The site on this HTH cro/C1-type domain-containing protein from Gammaproteobacteria poses a mixed chemical problem: a binder must cover aliphatic side chains and exposed loop backbone while accommodating several nearby glutamates.

Target sequence: MLNKRFSERLNKELDNIGVPEATAERIEILSKLIKIPKFKAEALLNGITSPDEAVLKTLAQELEVNADWLIGKSDSKSGAH

Starting nanobody: QVQLVESGGGLVQAGGSLRLSCAASGFTQRILRMAWYRQAPGKQRELVAAIYVAGPTNYADFVKGRFTISRGNAKNTVYLQMNSLSVEDTAVYYCATITRNRGGNAILYWGQGTQVTVSS

In silico complex, binder last:
């Protein structure tokens, strides 16, 4: 499921850049990182929704990963060779 | 060669203030997170404050508004403004960064540390 793969990749990348694992803190930081309301950030983190095009672009930019990889359409993470 | 150089540590009386600086050099990739950690004698190293490239910050609970992490106008500089210091803040303070290598893996780098000593 694309929502599940997206949420798994998102949470892993947040782990990789040192965002706290505690749910409330992670929601707060993600909300501020990509400038969306907390309820939307929570839905993305839990795999309930997929990001729209603008949110996906912002996520890919801030995490420095390929957008198609993040949403689960590609196995190639940017900078991976 | 990547380097993290801390400065601004020293001796200060309780209730006083210090400002720590960390200059990061030699990074070819964007620094995704800069942070301050501390380690008191006999204790484990602990996070003090972090700032992410997009601007969000987070602080350890013990900070309670006394410290502020900020980025300098020079891109790879981070500061820790420490106010209302107490003896419990005595520790070696370390700058740390997270960046990606060419393979896309997140890599954590550490500075050498700067001593902060708070006297009563």
């Amino acid at each position: 499921m694309l929502n599940k793969r997206f949420s798994e990749r998102l949470n892993k990348e947040l782990d990789n850049i040192g965002v706290p694992e505690a749910t409330a803190e992670r929601i707060e930081i993600l909300s501020k990182l990509i400038k969306i309301p907390k309820f939307k950030a929570e839905a993305l983190l839990n795999g309930i929704t997929s990001p729209d095009e603008a949110v996906l672009k912002t996520l890919a930019q801030e995490l420095e990963v390929n957008a198609d990889w993040l949403i689960g359409k590609s196995d190639s993470k940017s900078g991976a060779h | 060669q990547v380097q993290l150089v801390e400065s601004g540590g020293g001796l200060v009386q309780a209730g006083g203030s210090l400002r720590l600086s960390c200059a990061a050099s030699g990074f070819t990739q964007r620094i995704l997170r800069m942070a301050w950690y501390r380690q008191a004698p006999g204790k484990q190293r602990e996070l003090v404050a972090a700032i992410y490239v997009a601007g969000p910050t987070n602080y350890a609970d013990f900070v309670k508004g006394r410290f502020t992490i900020s980025r300098g106008n020079a891109k790879n500089t981070v500061y820790l403004q420490m106010n209302s210091l107490s003896v419990e803040d005595t520790a070696v303070y370390y700058c740390a960064t997270i960046t990606r290598n060419r393979g896309g893996n997140a890599i954590l780098y550490w500075g050498q540390g700067t001593q902060v000593t708070v006297s009563s």

Numbering is sequential along each chain and follows no antibody scheme. All structures and effects described here are computed predictions, not measurements.

Initially, the binder's CDR2 lies across target I17, G18, V19, I29, K32 and L33. Binder R30 in CDR1 pairs with target E62 and E64, and binder R100 in CDR3 with target E13.

## Variant 1: R102E

In silico, R102E should not appreciably alter affinity for the target. Neither arginine nor glutamate makes a lasting contact from this CDR3 position, which probably explains why charge reversal is tolerated. The starting design remains the current lead.

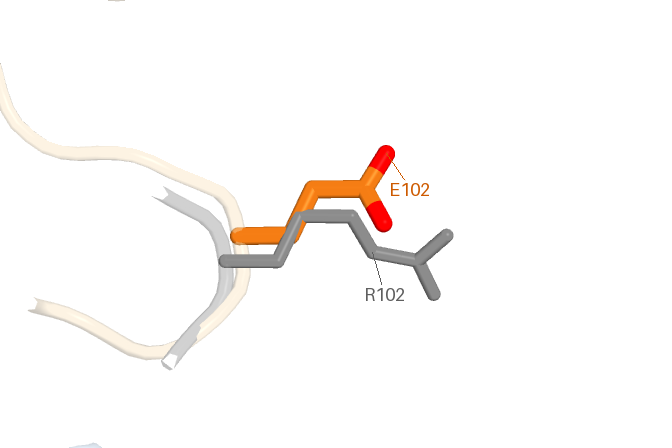
R102E has no target residue near enough to draw; close-ups show old side chains in gray, new ones in orange and target residues in blue. Throughout, dashed lines are the polar contacts of just the one model drawn; a bond that most other predictions lack is treated as absent in the text.

## Variant 2: R30P/Y52L

It would seem that R30P/Y52L leaves predicted affinity far lower. Proline cannot form the salt bridges of binder R30, and leucine lacks the hydroxyl available to binder Y52 for bonding to the target G18 backbone. The variant cannot be placed reliably, however, and neither mutation is isolated. Both are dropped.

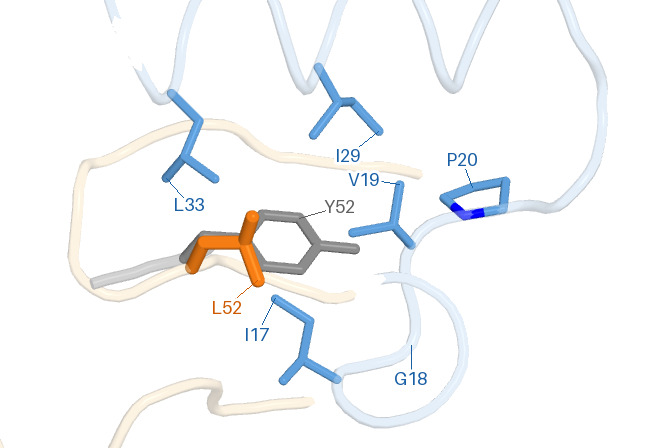
Y52L is shown with target I17, G18, V19 and I29.

## Variant 3: Y52P/R100K

Y52P/R100K seems to diminish modelled affinity greatly. Proline removes the CDR2 aromatic ring covering target I17, G18, V19 and I29. Lysine keeps the charge that pairs with target E13 but offers fewer hydrogen-bonding geometries. With no dependable pose, either could be responsible, and the current lead stands.

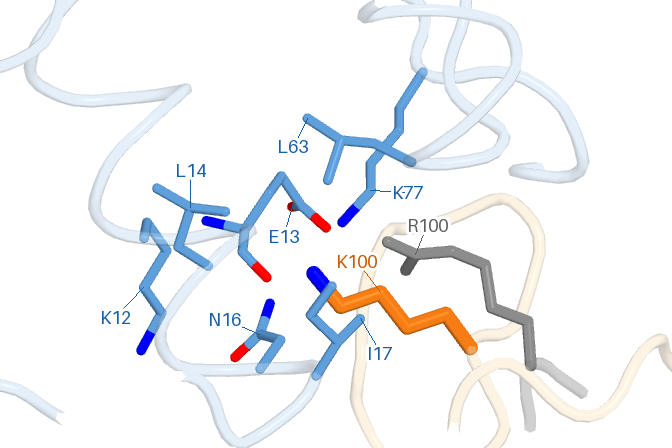
R100K, overlaid on the earlier design's pose, is shown with target E13, L63 and K77.

## Variant 4: L32N/P56D

In silico, L32N/P56D should lower affinity sharply. In the current lead, binder L32 rests against target E64, and binder P56 against target K32 and L33. Polar replacements may suit this packing poorly, although their own contacts are uncertain. Neither is kept.

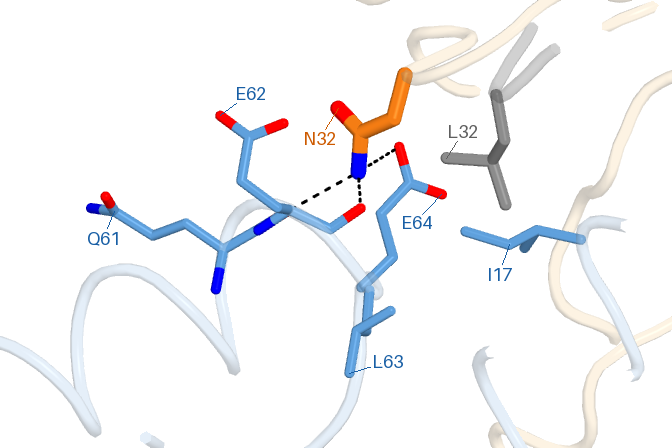
L32N is shown with target I17, E62, L63 and E64.

## Variant 5: A54V

It would seem that A54V leaves computed affinity lower. This CDR2 alanine sits against target L33, where a branched side chain may not fit. The variant's position is too uncertain to confirm crowding, and alanine stays.

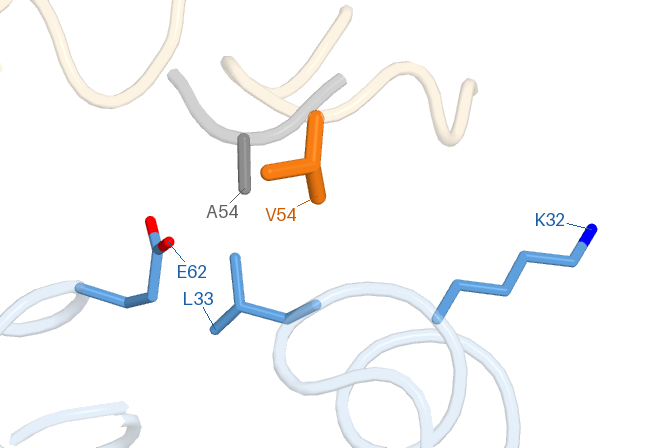
A54V is shown with target K32, L33 and E62.

## Variant 6: Y52L/G103Y

Y52L/G103Y seems to leave predicted affinity roughly intact. Binder L52 loses the bond to target G18 and only grazes the hydrophobic patch, while binder A54 leaves target L33. In possible compensation, binder R33 gains a hydrogen bond to the target I17 backbone, and Y103 in CDR3 brushes target S78. The pair is not adopted.

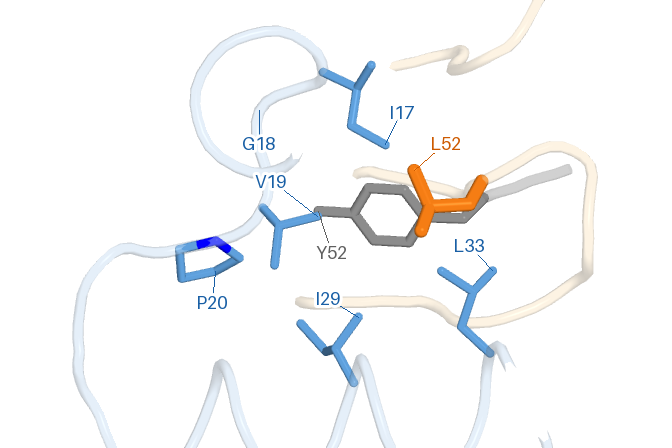
Y52L is shown with target I17, V19, I29 and L33.

## Variant 7: Q29R/G103Y

In silico, Q29R/G103Y should raise affinity for the target. Neither CDR1 position 29 nor CDR3 position 103 holds a persistent contact before or after, so the contacts do not explain the gain. Both mutations enter the current lead, with their separate contributions unknown.

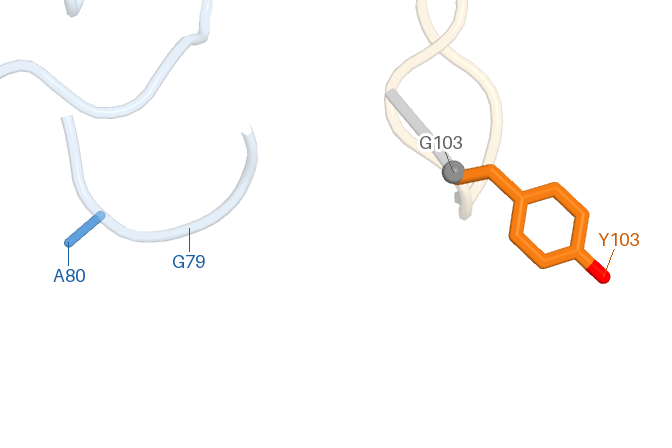
G103Y is shown with target G79 and A80.

## Variant 8: V53S

It would seem that V53S leaves modelled affinity higher. Both side chains only skim target E62 from CDR2, but binder N58 now also meets target P20. A small polar residue may suit the acidic neighbour better, or let the loop settle differently. The mutation is carried forward.

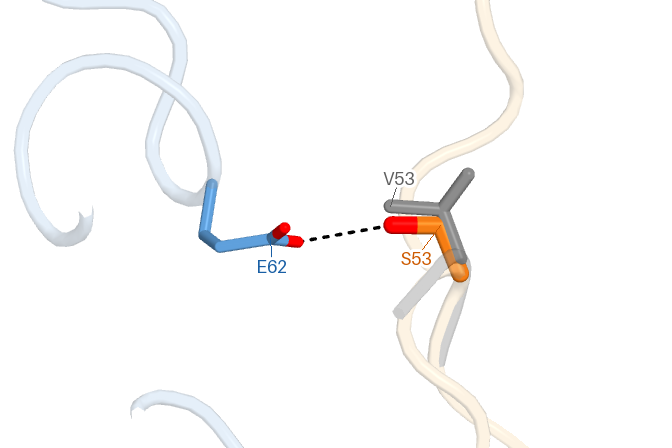
V53S is shown with target E62.

## Variant 9: R33Y/S53G

R33Y/S53G seems to diminish predicted affinity. Binder Y33 in CDR1 reaches target I17 as well as G18, and binder G53 still skims target E62. However, binder R30 and L32 lose their packing against target E64, and binder N58 leaves target P20. These losses may outweigh the local gain, and the current lead is unchanged.

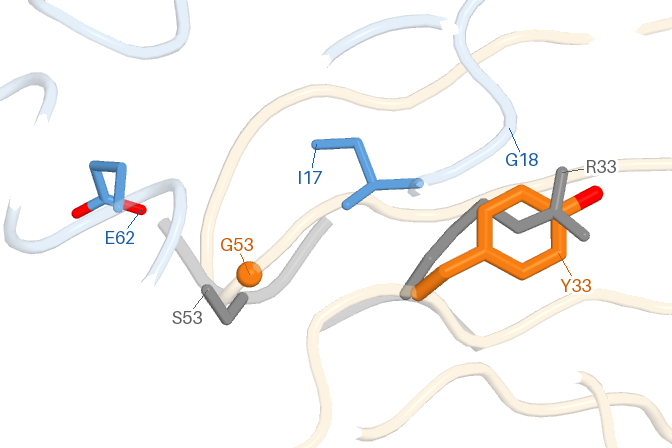
R33Y/S53G is shown with target I17, G18 and E62.

## Variant 10: Y52F/L108Q

In silico, Y52F/L108Q should raise affinity. Binder F52 gives up the hydrogen bond to target G18 but lies against I17 and G18 in addition to V19 and I29. CDR3 position 108 makes no stable contact in either form. Fuller ring packing is a plausible cause, though Y52F is not isolated. Both mutations join the current lead.

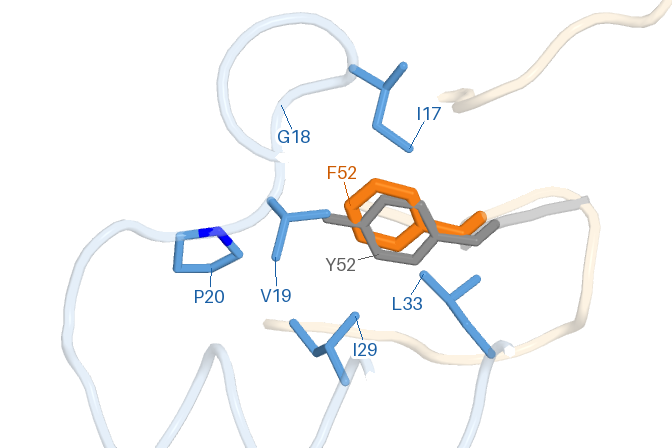
Y52F is shown with target I17, G18, V19 and I29.

## Variant 11: N58Y/I98L

It would seem that N58Y/I98L leaves computed affinity much lower. Binder Y58 still meets target P20 and I29, and binder L98 still meets target I17. Elsewhere, binder R33 and F52 leave target G18, binder R100 loses its bond to the target E64 backbone, and binder D61 approaches the like-charged target E25. The new shapes may shift the interface unfavorably, despite an added salt bridge from binder R30 to target E64. Neither is retained.

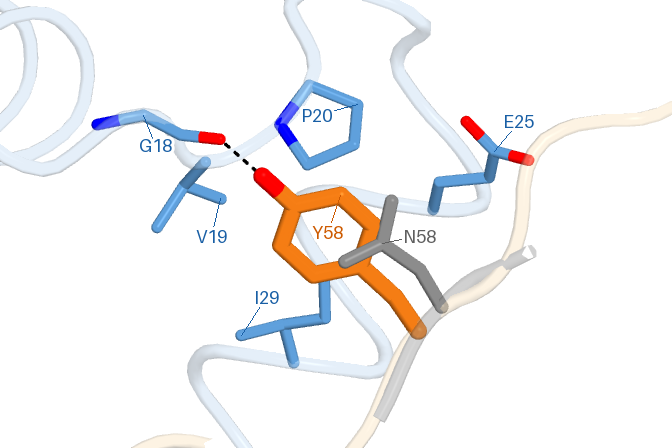
N58Y is shown with target P20, E25 and I29.

## Variant 12: F52Y/Y103G

F52Y/Y103G seems to diminish modelled affinity. Binder Y52 recovers its hydrogen bond to target G18 but loses packing against I17 and G18, while binder position 103 remains unengaged. This fits a preference for packing over that bond, although Y103G may contribute. Both reversions are discarded.

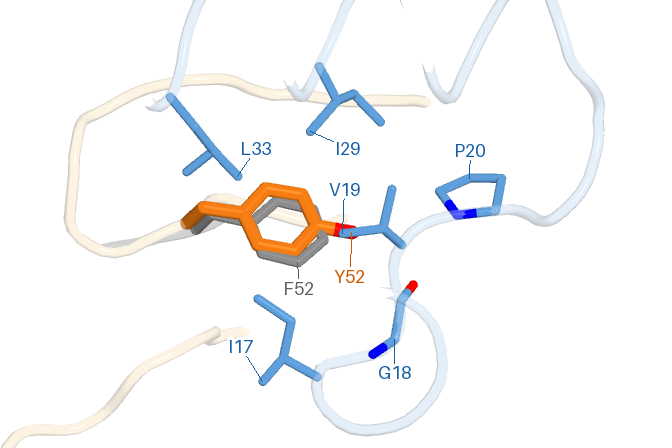
F52Y is shown with target I17, G18, V19 and I29.

## Variant 13: R33N/F52N

In silico, R33N/F52N should lower affinity substantially. Binder R33 and F52 both cover target G18, and short polar asparagines probably cannot shield the hydrophobic surface around it. No trustworthy arrangement emerges to check this, and the current lead stands.

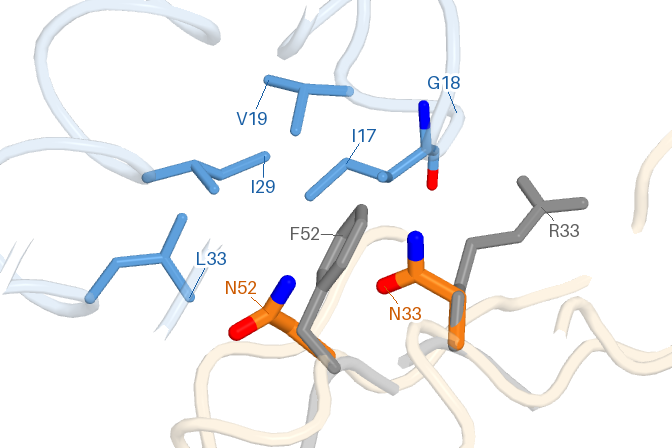
R33N/F52N, overlaid on the earlier design's pose, is shown with target I17, G18, V19 and I29.

## Variant 14: R30P

It would seem that R30P leaves predicted affinity about where it was. Proline loses the salt bridge to target E62 and the backbone bond to target Q61 but still rests on E64. Binder L32 now reaches target I17, and binder S53 hydrogen-bonds to target E62, perhaps offsetting the loss. The current lead keeps arginine.

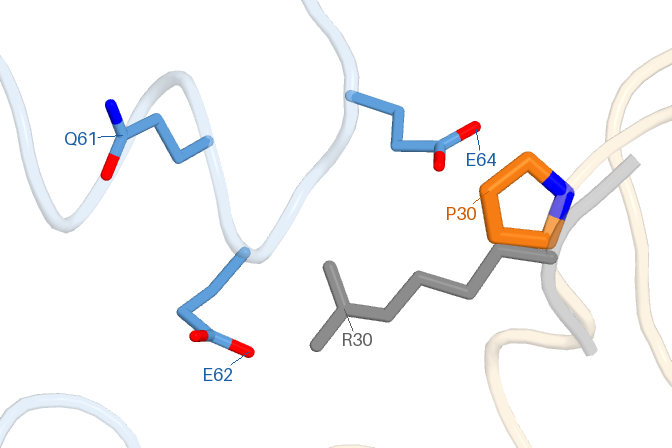
R30P is shown with target Q61, E62 and E64.

## Variant 15: F52L/N58M

F52L/N58M seems to diminish computed affinity markedly. Binder L52 retains only target I17, giving up G18, V19 and I29, whereas binder M58 preserves contact with target P20 and I29. Reduced coverage is a possible cause, but leucine is tolerated in variant 6, so methionine or the combination may matter. Both are dropped.

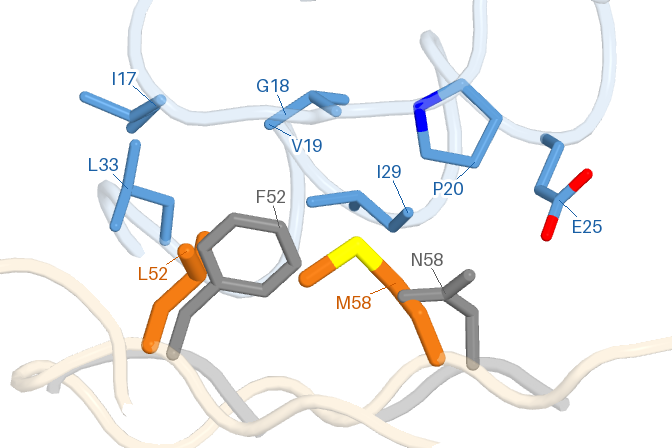
F52L/N58M is shown with target I17, V19, P20 and I29.

## Variant 16: P56L/R100K

In silico, P56L/R100K should lower affinity steeply. Binder K100 keeps the salt bridge to target E13 and the bond to the L63 backbone, but no longer engages E64. Binder L56 trades target L33 for I29, which binder F52 and N58 both lose. Either disturbance could account for the decline, and neither mutation is kept.

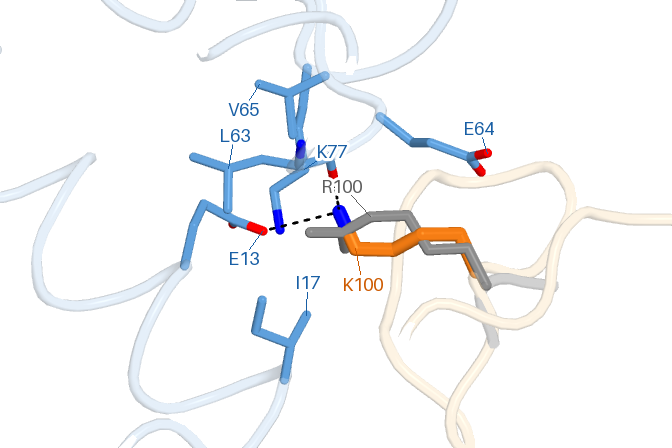
R100K is shown with target E13, L63, E64 and K77.

## The final design and the target's preferences

The best design is variant 10, which carries Q29R/Y52F/V53S/G103Y/L108Q. It has a confidently modelled interface and is predicted to bind far better than the start.

Final sequence: QVQLVESGGGLVQAGGSLRLSCAASGFTRRILRMAWYRQAPGKQRELVAAIFSAGPTNYADFVKGRFTISRGNAKNTVYLQMNSLSVEDTAVYYCATITRNRYGNAIQYWGQGTQVTVSS

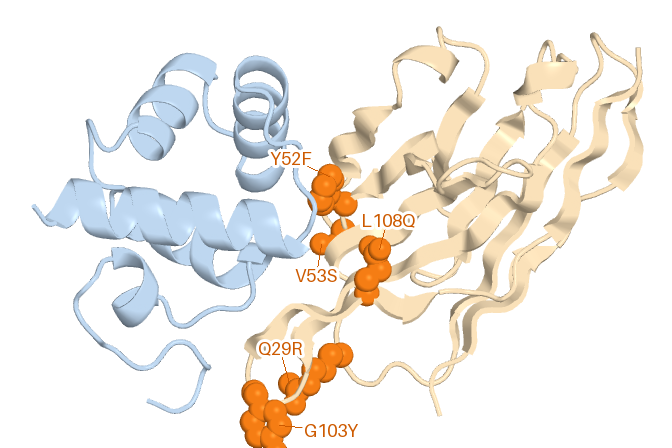
The final complex shows the target in pale blue, the binder in pale orange and side chains that differ from the start as orange spheres.

The predictions favor an aromatic ring at binder position 52, preferably phenylalanine, over target I17, G18, V19 and I29. Around it they favor compact CDR2 residues: polar S53 near target E62, A54 and P56 against target L33, and N58 against target P20 and I29. Binder R33, I98 and A106 extend the coverage across target G18, I17 and N16, respectively.

At the acidic edge, the favored design uses binder R100 to reach both target E13 and the L63 and E64 backbone, with hydrophobic binder L32 against E64. The charge of binder R30 appears dispensable. Binder R29, Y103 and Q108 accompany predicted gains but have no clear interface role.

The predictions argue against valine at binder position 54. On the weaker evidence of paired mutations, they also disfavor proline or asparagine at 52, bulkier residues at 58, lysine at 100, and the tested replacements of binder L32, R33, P56 and I98.